The target is a phage protein from Muldoonvirus, or possibly one domain of it.

Target sequence: MEILEGIKLRNKTRAELEVHLKEIHRECAARWVDLKDGNFSSVSYAQYQKLKKYHELVKSVLTHKEHTGQR

Starting nanobody, numbered sequentially along the chain: QVQLQESGGGLVQPGGSLRLSCAASGFPVSFVTMGWFRQAPGKEREFVAASYSFDDTTNYADSVKGRFTISTDNAKNTVYLQMNSLNSGDTAVYYCAAGPPQPDVGVRPSEYDYWGQGTQVTVSS

The predicted pose of the binder on its target:
């Protein structure tokens, strides 16, 4: 999954951003597999923190579009 | 080592309140779906509540909605179940469970990989 800059995210539609949120959740599920295999390392934690920050950004862009009526 | 330890069960009067705790080790509770299930004697394990704290999603069984609240304390790595307005139908062993982070918070026991030992809640007149 590619991490997009805020400008590129703002150019996405609400529907496209909702799909992107689902992609982020699928990536988080891969970190759960790492935990089950005993591989939950500092690298996996750093990846989770990046995904969490990115999820917050995507969600804030989506919320702004919803509040302003944008597509 | 993933471990879940429930506590806070006990005997309570109808209409009373009780708070269950689930202390987790081996993973941050903010990474996963945390759930509460219960099982009364002779019945199947039943969904109670779940939290996907990654995006603050929660879900409740209809029978407990408005009476029970799931919450987390990330500093203590602990998940709580606040149970209010208890009745005899709430008598059961309550289990804490951990499963994968999902966009739809899981209601099926098969979706959870780690389970606590259970804590007994008894509501008696």
């Amino acid at each position: 999954m590619e991490i997009l800059e805020g400008i590129k995210l703002r150019n996405k539609t609400r529907a496209e951003l909702e799909v992107h949120l689902k992609e982020i959740h699928r990536e988080c599920a891969a970190r759960w597999v790492d935990l089950k295999d005993g591989n939950f390392s500092s690298v996996s934690y750093a990846q989770y923190q990046k995904l969490k920050k990115y999820h917050e950004l995507v969600k804030s862009v989506l919320t702004h579009k919803e509040h302003t009526g944008q597509r | 080592q993933v471990q879940l330890q429930e506590s806070g069960g006990g005997l309570v009067q109808p209409g009373g309140s009780l708070r269950l705790s689930c202390a987790a080790s081996g993973f941050p509770v903010s990474f996963v779906t945390m759930g509460w299930f219960r099982q009364a004697p002779g019945k199947e394990r039943e969904f109670v509540a779940a939290s996907y704290s990654f995006d603050d999603t929660t879900n409740y069984a209809d029978s407990v909605k408005g009476r029970f609240t799931i919450s987390t304390d990330n500093a203590k790595n602990t998940v709580y179940l606040q149970m209010n307005s208890l009745n005899s139908g709430d008598t059961a062993v309550y289990y804490c469970a951990a499963g994968p982070p999902q966009p739809d918070v899981g209601v099926r026991p098969s979706e959870y990989d780690y389970w606590g030992q259970g804590t007994q809640v008894t509501v008696s007149s």

Every binding outcome here is a prediction drawn from a computed structure of the complex, and neither has been measured.

Is Asp55Ser expected to increase the nanobody's affinity for the target? No, little change is expected. The starting design has no reliable placement on the target, so the contacts of this CDR2 aspartate are unknown. The small, uncharged serine only grazes the target's His25, which apparently adds little. The starting design remains the incumbent, the design each new variant is built on and compared with.

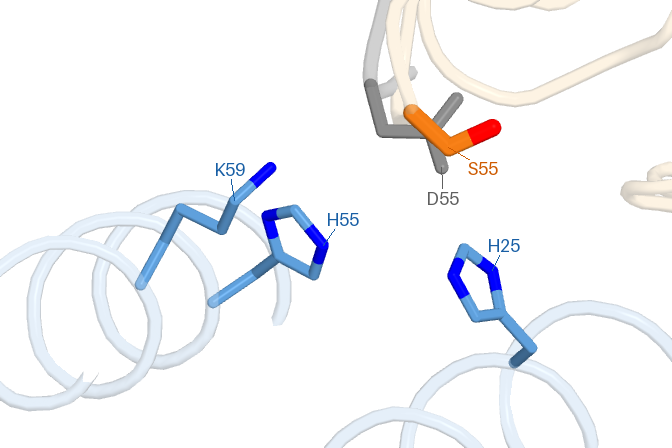
Asp55Ser near the target's His25, His55 and Lys59, with the old side chain in gray, the new one in orange and target residues in blue. Dashes in these pictures mark polar contacts in a single prediction; the discussion ignores those that don't recur across predictions.

What does Phe31Ser do to binding? It is predicted to impair it. This mutation replaces a large aromatic ring in CDR1 with a small polar group, leaving much less hydrophobic surface to bury. That is a plausible cost, but neither version settles into a dependable position on the target, so no particular contact can be blamed. Phe31 stays.

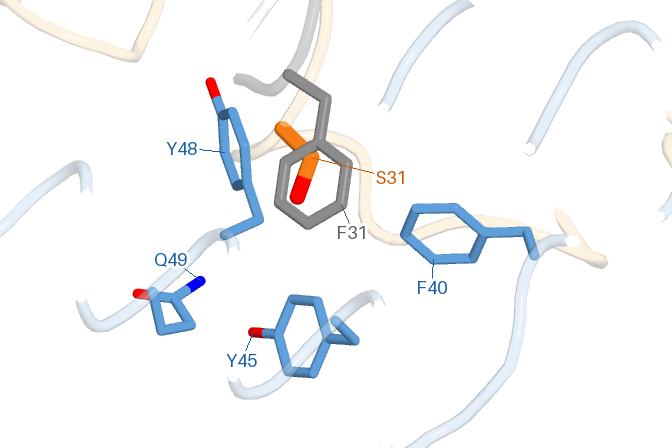
Phe31Ser with the target's Phe40, Tyr45, Tyr48 and Gln49.

Does predicted binding survive Phe54Ile intact? Yes, essentially intact. The CDR2 side chain goes from aromatic to branched and aliphatic while staying hydrophobic. The binder's placement is uncertain both before and after, so this is only a weak hint that the ring is dispensable. With nothing gained, the incumbent keeps Phe54.

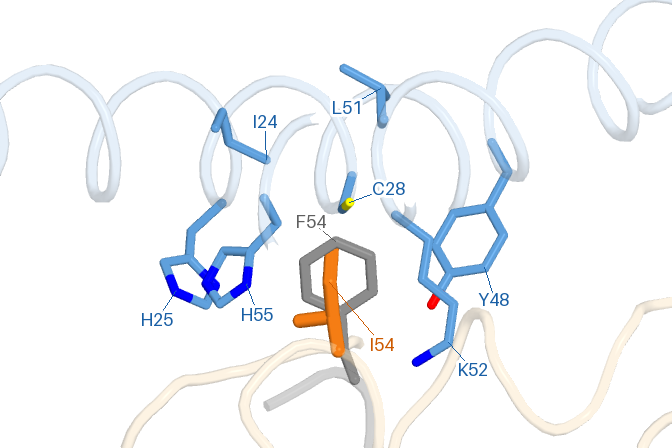
Phe54Ile with target residues including His25, Cys28, Tyr48, Lys52 and His55.

If Gly99Asn were made, would binding suffer? Yes, it is predicted to. Gly99 sits near the start of CDR3, where asparagine may crowd the loop or restrict a bend that glycine allows. There are no trustworthy contacts to test that idea against, and the glycine is kept.

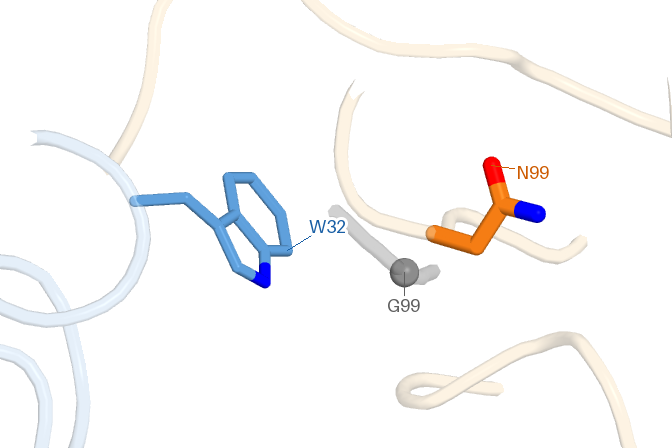
Gly99Asn beside the target's Trp32.

What's the predicted effect of Phe31Asn? Negative. Asparagine is larger than serine and offers an amide for hydrogen bonding, but it too removes the hydrophobic ring from CDR1. The complex stays poorly defined, so the link to lost hydrophobic surface is an inference. The variant is dropped.

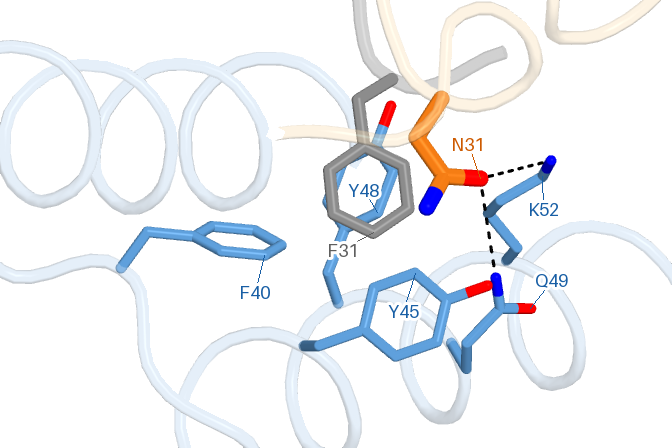
Phe31Asn with the target's Phe40, Tyr45, Tyr48, Gln49 and Lys52.

Is Pro101Arg expected to raise affinity? No, a decrease is expected. The mutation swaps a rigid CDR3 proline for a long, flexible, positively charged side chain. It could loosen the loop or sit badly against a target rich in lysine, though the models are too uncertain to show either. Pro101 is retained.

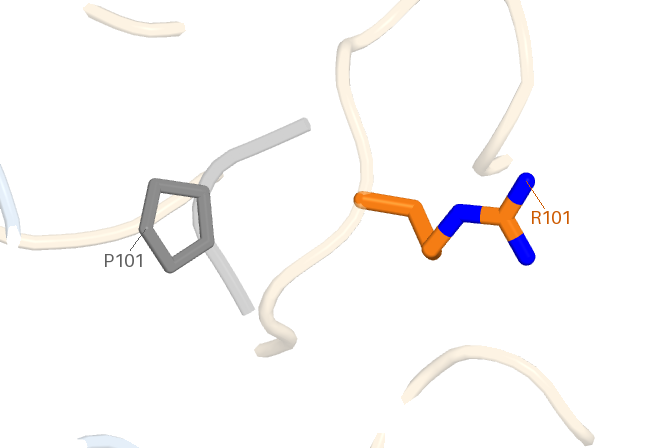
Pro101Arg, with the earlier binder laid onto the variant's pose and no target residue close enough to draw.

What does Phe31His do to binding? It impairs it, according to the prediction. Histidine keeps a flat aromatic ring at this CDR1 position, but a smaller and more polar one. Again no clear binding arrangement emerges. Taken with the serine and asparagine variants, the result suggests that the position favors a nonpolar side chain, and the incumbent stands.

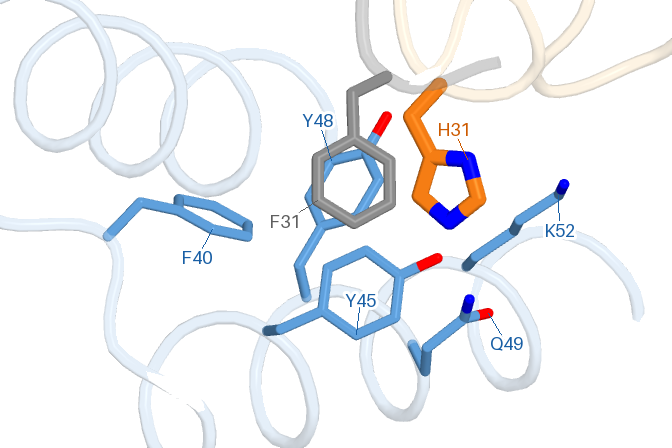
Phe31His with the target's Phe40, Tyr45, Tyr48, Gln49 and Lys52.

Does binding survive Phe27Tyr and Gly99Trp together? No, it is predicted to weaken. One mutation adds a hydroxyl to a CDR1 ring, and the other puts the bulkiest side chain where CDR3 had none. Crowding at position 99 would fit the asparagine result, but the two mutations cannot be separated and their contacts are unresolved. Neither is carried forward.

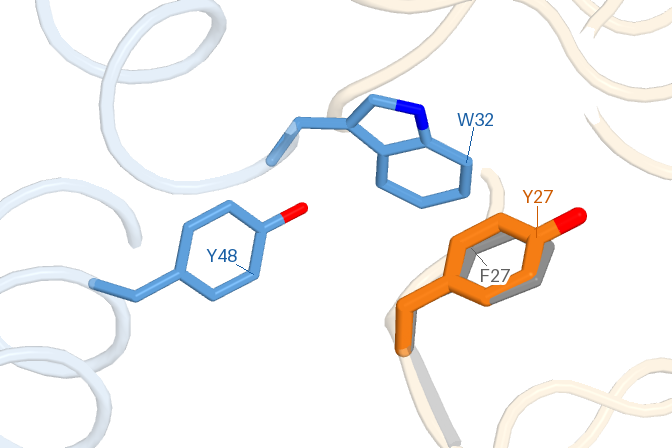
Phe27Tyr near the target's Trp32 and Tyr48, with the earlier binder laid onto the variant's pose.

If Phe27Lys were made, would binding suffer? Yes, a loss is expected. Phenylalanine at this position often helps support the CDR1 loop of a nanobody, and a charged, flexible lysine would be a poor stand-in. The models cannot place either version firmly enough to say whether loop shape or target contact is responsible. The starting design is still the incumbent.

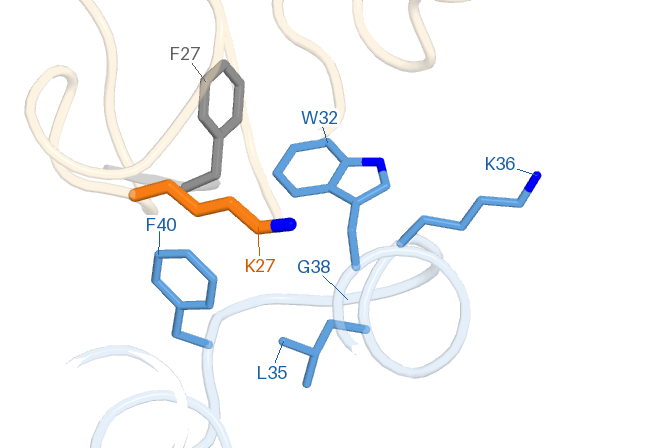
Phe27Lys with target residues including Trp32, Leu35, Lys36 and Phe40.

What's the predicted effect of Ser30Asp? Positive. The binder previously had no well-defined position, and now it has one, with CDR1's Asp30 lightly brushing the target's Tyr48 and Gln49. A carboxylate can accept hydrogen bonds and may suit a lysine-rich target, but such faint contacts do not account for the gain by themselves. This variant becomes the incumbent.

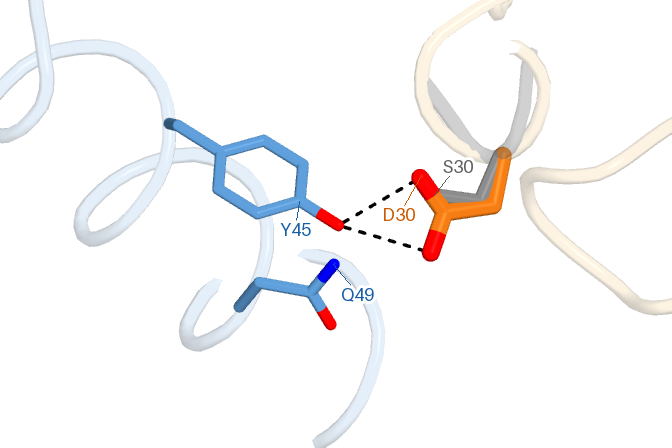
Ser30Asp near the target's Tyr45 and Gln49, with the earlier binder laid onto the variant's pose.

Is Ser53Asp expected to increase affinity? No, it is expected to stay about the same. Ser53 in CDR2 just reaches the target's Lys52, so an aspartate might seem well placed for a salt bridge. Yet Asp53 makes no consistent contact with the target, while the binder's Asp30 and Phe31 come to rest against that lysine. A nearby opposite charge does not guarantee a pairing, and Ser53 stays.

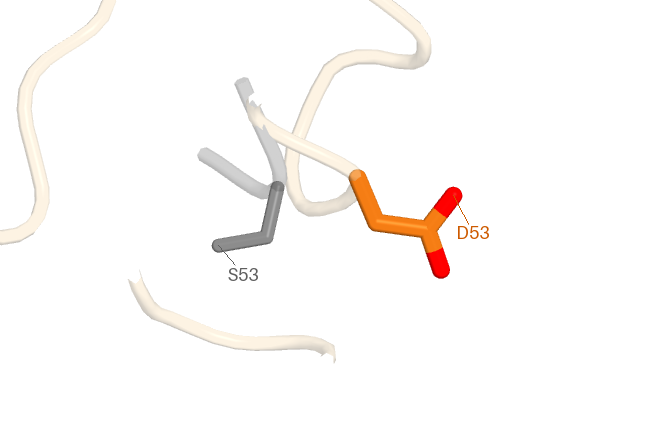
Ser53Asp, with the earlier binder laid onto the variant's pose and no target residue within drawing range.

What do Phe31Gln and Ala98Arg together do to binding? They are predicted to impair it severely. In the incumbent, Phe31 lies against the target's Arg31 and Tyr48, and Ala98 at the base of CDR3 skims the target's Trp32. With both mutations, the binder no longer has a credible placement. Losing the ring fits the other results at position 31, but a bulky, charged arginine in place of alanine could also be disruptive. The blame cannot be divided, and both are discarded.

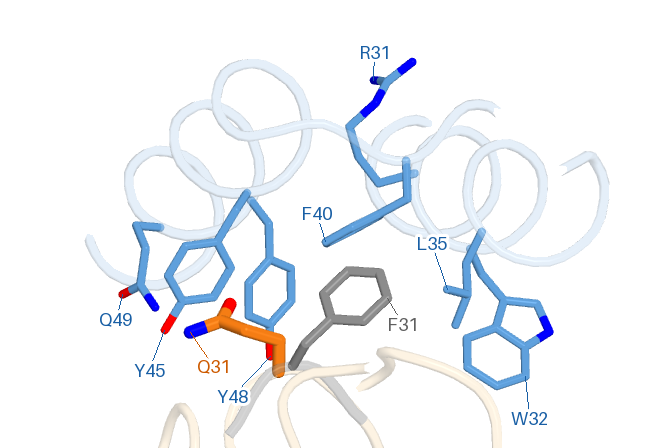
Phe31Gln among target residues including Arg31, Trp32, Phe40 and Tyr48, with the variant laid onto the earlier design's pose.

Does binding survive Val32Pro intact? Yes, and it is predicted to improve. Valine and proline both sit against the target's Trp32, so a change of partner does not explain the result. Proline's ring can lie snugly on an aromatic face, and its restricted backbone may help hold CDR1 in a useful shape. Pro32 joins Asp30 in the incumbent.

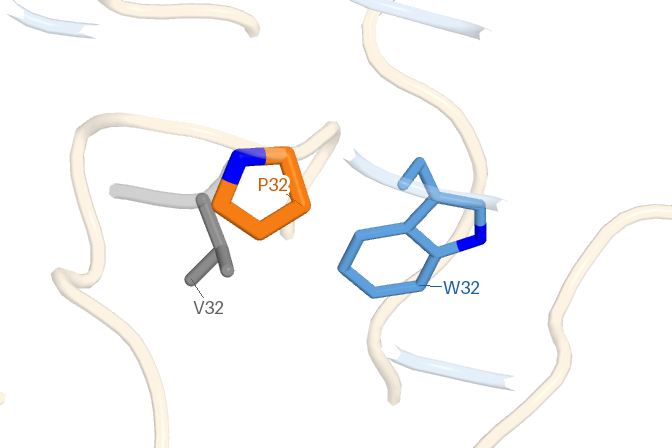
Val32Pro beside the target's Trp32.

If Pro103Gly were made, would binding suffer? No, it is actually predicted to improve. The contacts do not show why. Pro103 in CDR3 leans on the target's His25, whereas glycine has no lasting contact, and the binder's Asp56 now comes near the like-charged Glu56 of the target. Perhaps a more flexible CDR3 lets the rest of the interface settle better. Gly103 is carried forward.

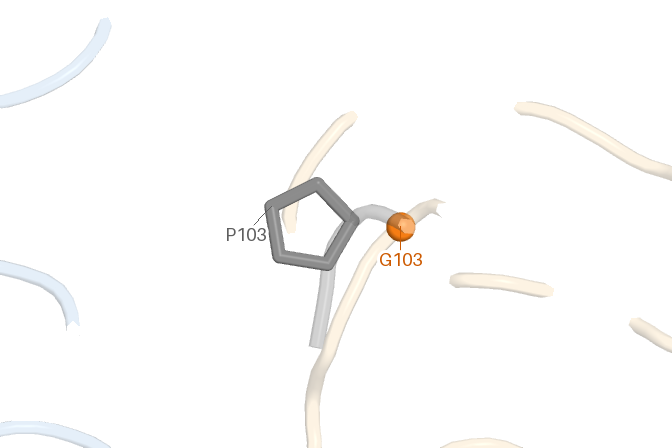
Pro103Gly, with the earlier binder laid onto the variant's pose and no target residue near enough to show.

What's the predicted effect of Phe31Leu? Negative. In this incumbent, Phe31 nestles among the target's Arg31, Trp32, Leu35, Phe40, Tyr45 and Tyr48. Leucine keeps much of that, along with a backbone hydrogen bond to Tyr48, and picks up the target's Cys28, but it no longer reaches Leu35 or Tyr45.

The change spreads, too. The binder's Asp30 loses its hydrogen bond to the target's Tyr45, its Asp56 loses a salt bridge to the target's Lys52, and its Pro101 leaves the target's Tyr48. New contacts from the binder's Pro28, Phe54 and Pro101 apparently fail to compensate. The pocket seems to need the shape of the ring as well as its hydrophobicity, so Phe31 stays.

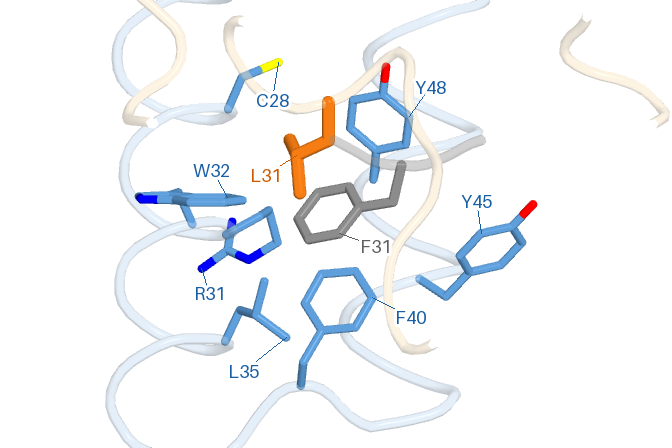
Phe31Leu among target residues including Arg31, Trp32, Leu35, Phe40, Tyr45 and Tyr48.

Are Phe54Leu and Asp56Pro together expected to increase affinity? Yes, an increase is expected. In CDR2, Phe54 touches the target's His25, Cys28, Tyr48, Lys52 and His55. Leucine keeps Cys28, Lys52 and His55, leaves His25, and meets Tyr48 through a backbone hydrogen bond. Pro56 gives up the aspartate's salt bridge to the target's Lys52 and rests against that residue instead, which also removes the negative charge beside the target's Glu56.

Elsewhere, the binder's Asp55 gains a salt bridge to the target's Lys59, and its Gln102 meets the target's Ala29. Relief of repulsion and a better-seated loop may both contribute, though neither mutation can be credited alone. Both enter the incumbent.

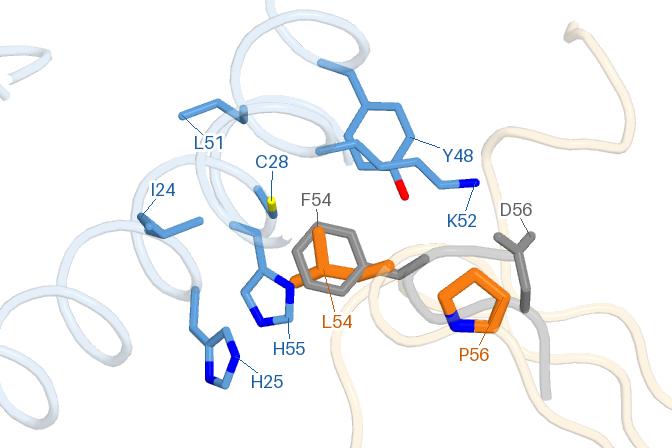
Phe54Leu and Asp56Pro with target residues including His25, Cys28, Tyr48, Lys52 and His55.

What does Phe31Tyr do to binding? It is predicted to impair it severely. Tyrosine adds only a hydroxyl, and it forms a hydrogen bond to the backbone of the target's Arg31. But while the ring still touches the target's Arg31, Phe40 and Tyr48, it loses Trp32, Leu35 and Tyr45. The binder's Leu54 gains contact with the target's His25, to little apparent benefit. The likely explanation is that accommodating the hydroxyl shifts the ring out of a close hydrophobic fit. The incumbent keeps Phe31.

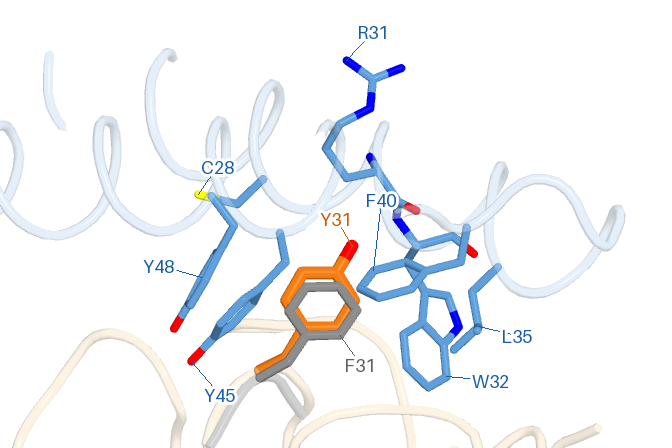
Phe31Tyr among target residues including Arg31, Trp32, Leu35, Phe40, Tyr45 and Tyr48.

The best design overall carries Ser30Asp, Val32Pro, Phe54Leu, Asp56Pro and Pro103Gly. It is predicted to bind far better than the starting nanobody, and its modeled interface is well defined.

Final sequence: QVQLQESGGGLVQPGGSLRLSCAASGFPVDFPTMGWFRQAPGKEREFVAASYSLDPTTNYADSVKGRFTISTDNAKNTVYLQMNSLNSGDTAVYYCAAGPPQGDVGVRPSEYDYWGQGTQVTVSS

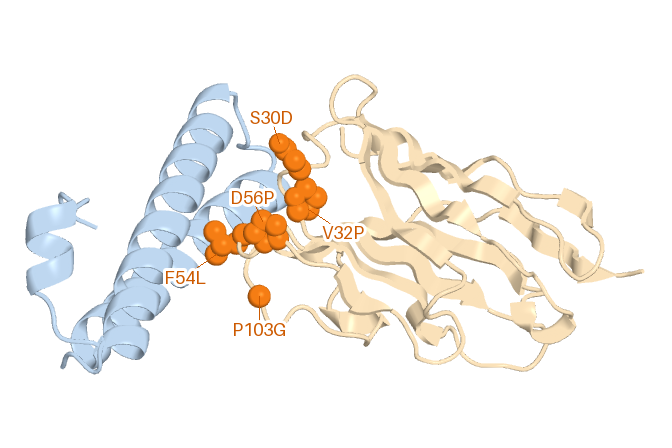
The whole final complex, with the target in pale blue, the binder in pale orange and the side chains that differ from the start as orange spheres.

So what does this target want from a binder? The predictions favor, above all, a phenylalanine at binder position 31, filling the mostly helical site formed by the target's Arg31, Trp32, Leu35, Phe40, Tyr45 and Tyr48. Smaller, polar, aliphatic and hydroxylated replacements all fare worse. Beside it, they favor Asp30, which hydrogen bonds to the target's Tyr45 in the final model, and a compact Pro32 against the target's Trp32.

That tryptophan is a hub, also met by the binder's Pro100, Pro101, Asp113 and Tyr114. The target's Leu35 takes hydrophobic cover from the binder's Val2, Phe27 and Tyr114, and its Lys36 pairs with the binder's Asp113. Most of these positions were never varied, so their importance rests on the final model alone.

In CDR2, the predictions favor the hydrophobic Leu54 and uncharged Pro56 as a pair, both against the target's Lys52. The binder's Ser53 hydrogen bonds to the target's Tyr48, and its Asp55 reaches the target's Lys59. In CDR3, they favor glycine over proline at position 103. They argue against added bulk at binder position 99, positive charge at 27 or 101 and, more tentatively, an acid beside the target's Glu56. They also warn against giving up the close fit of Phe31 for an extra hydrogen bond.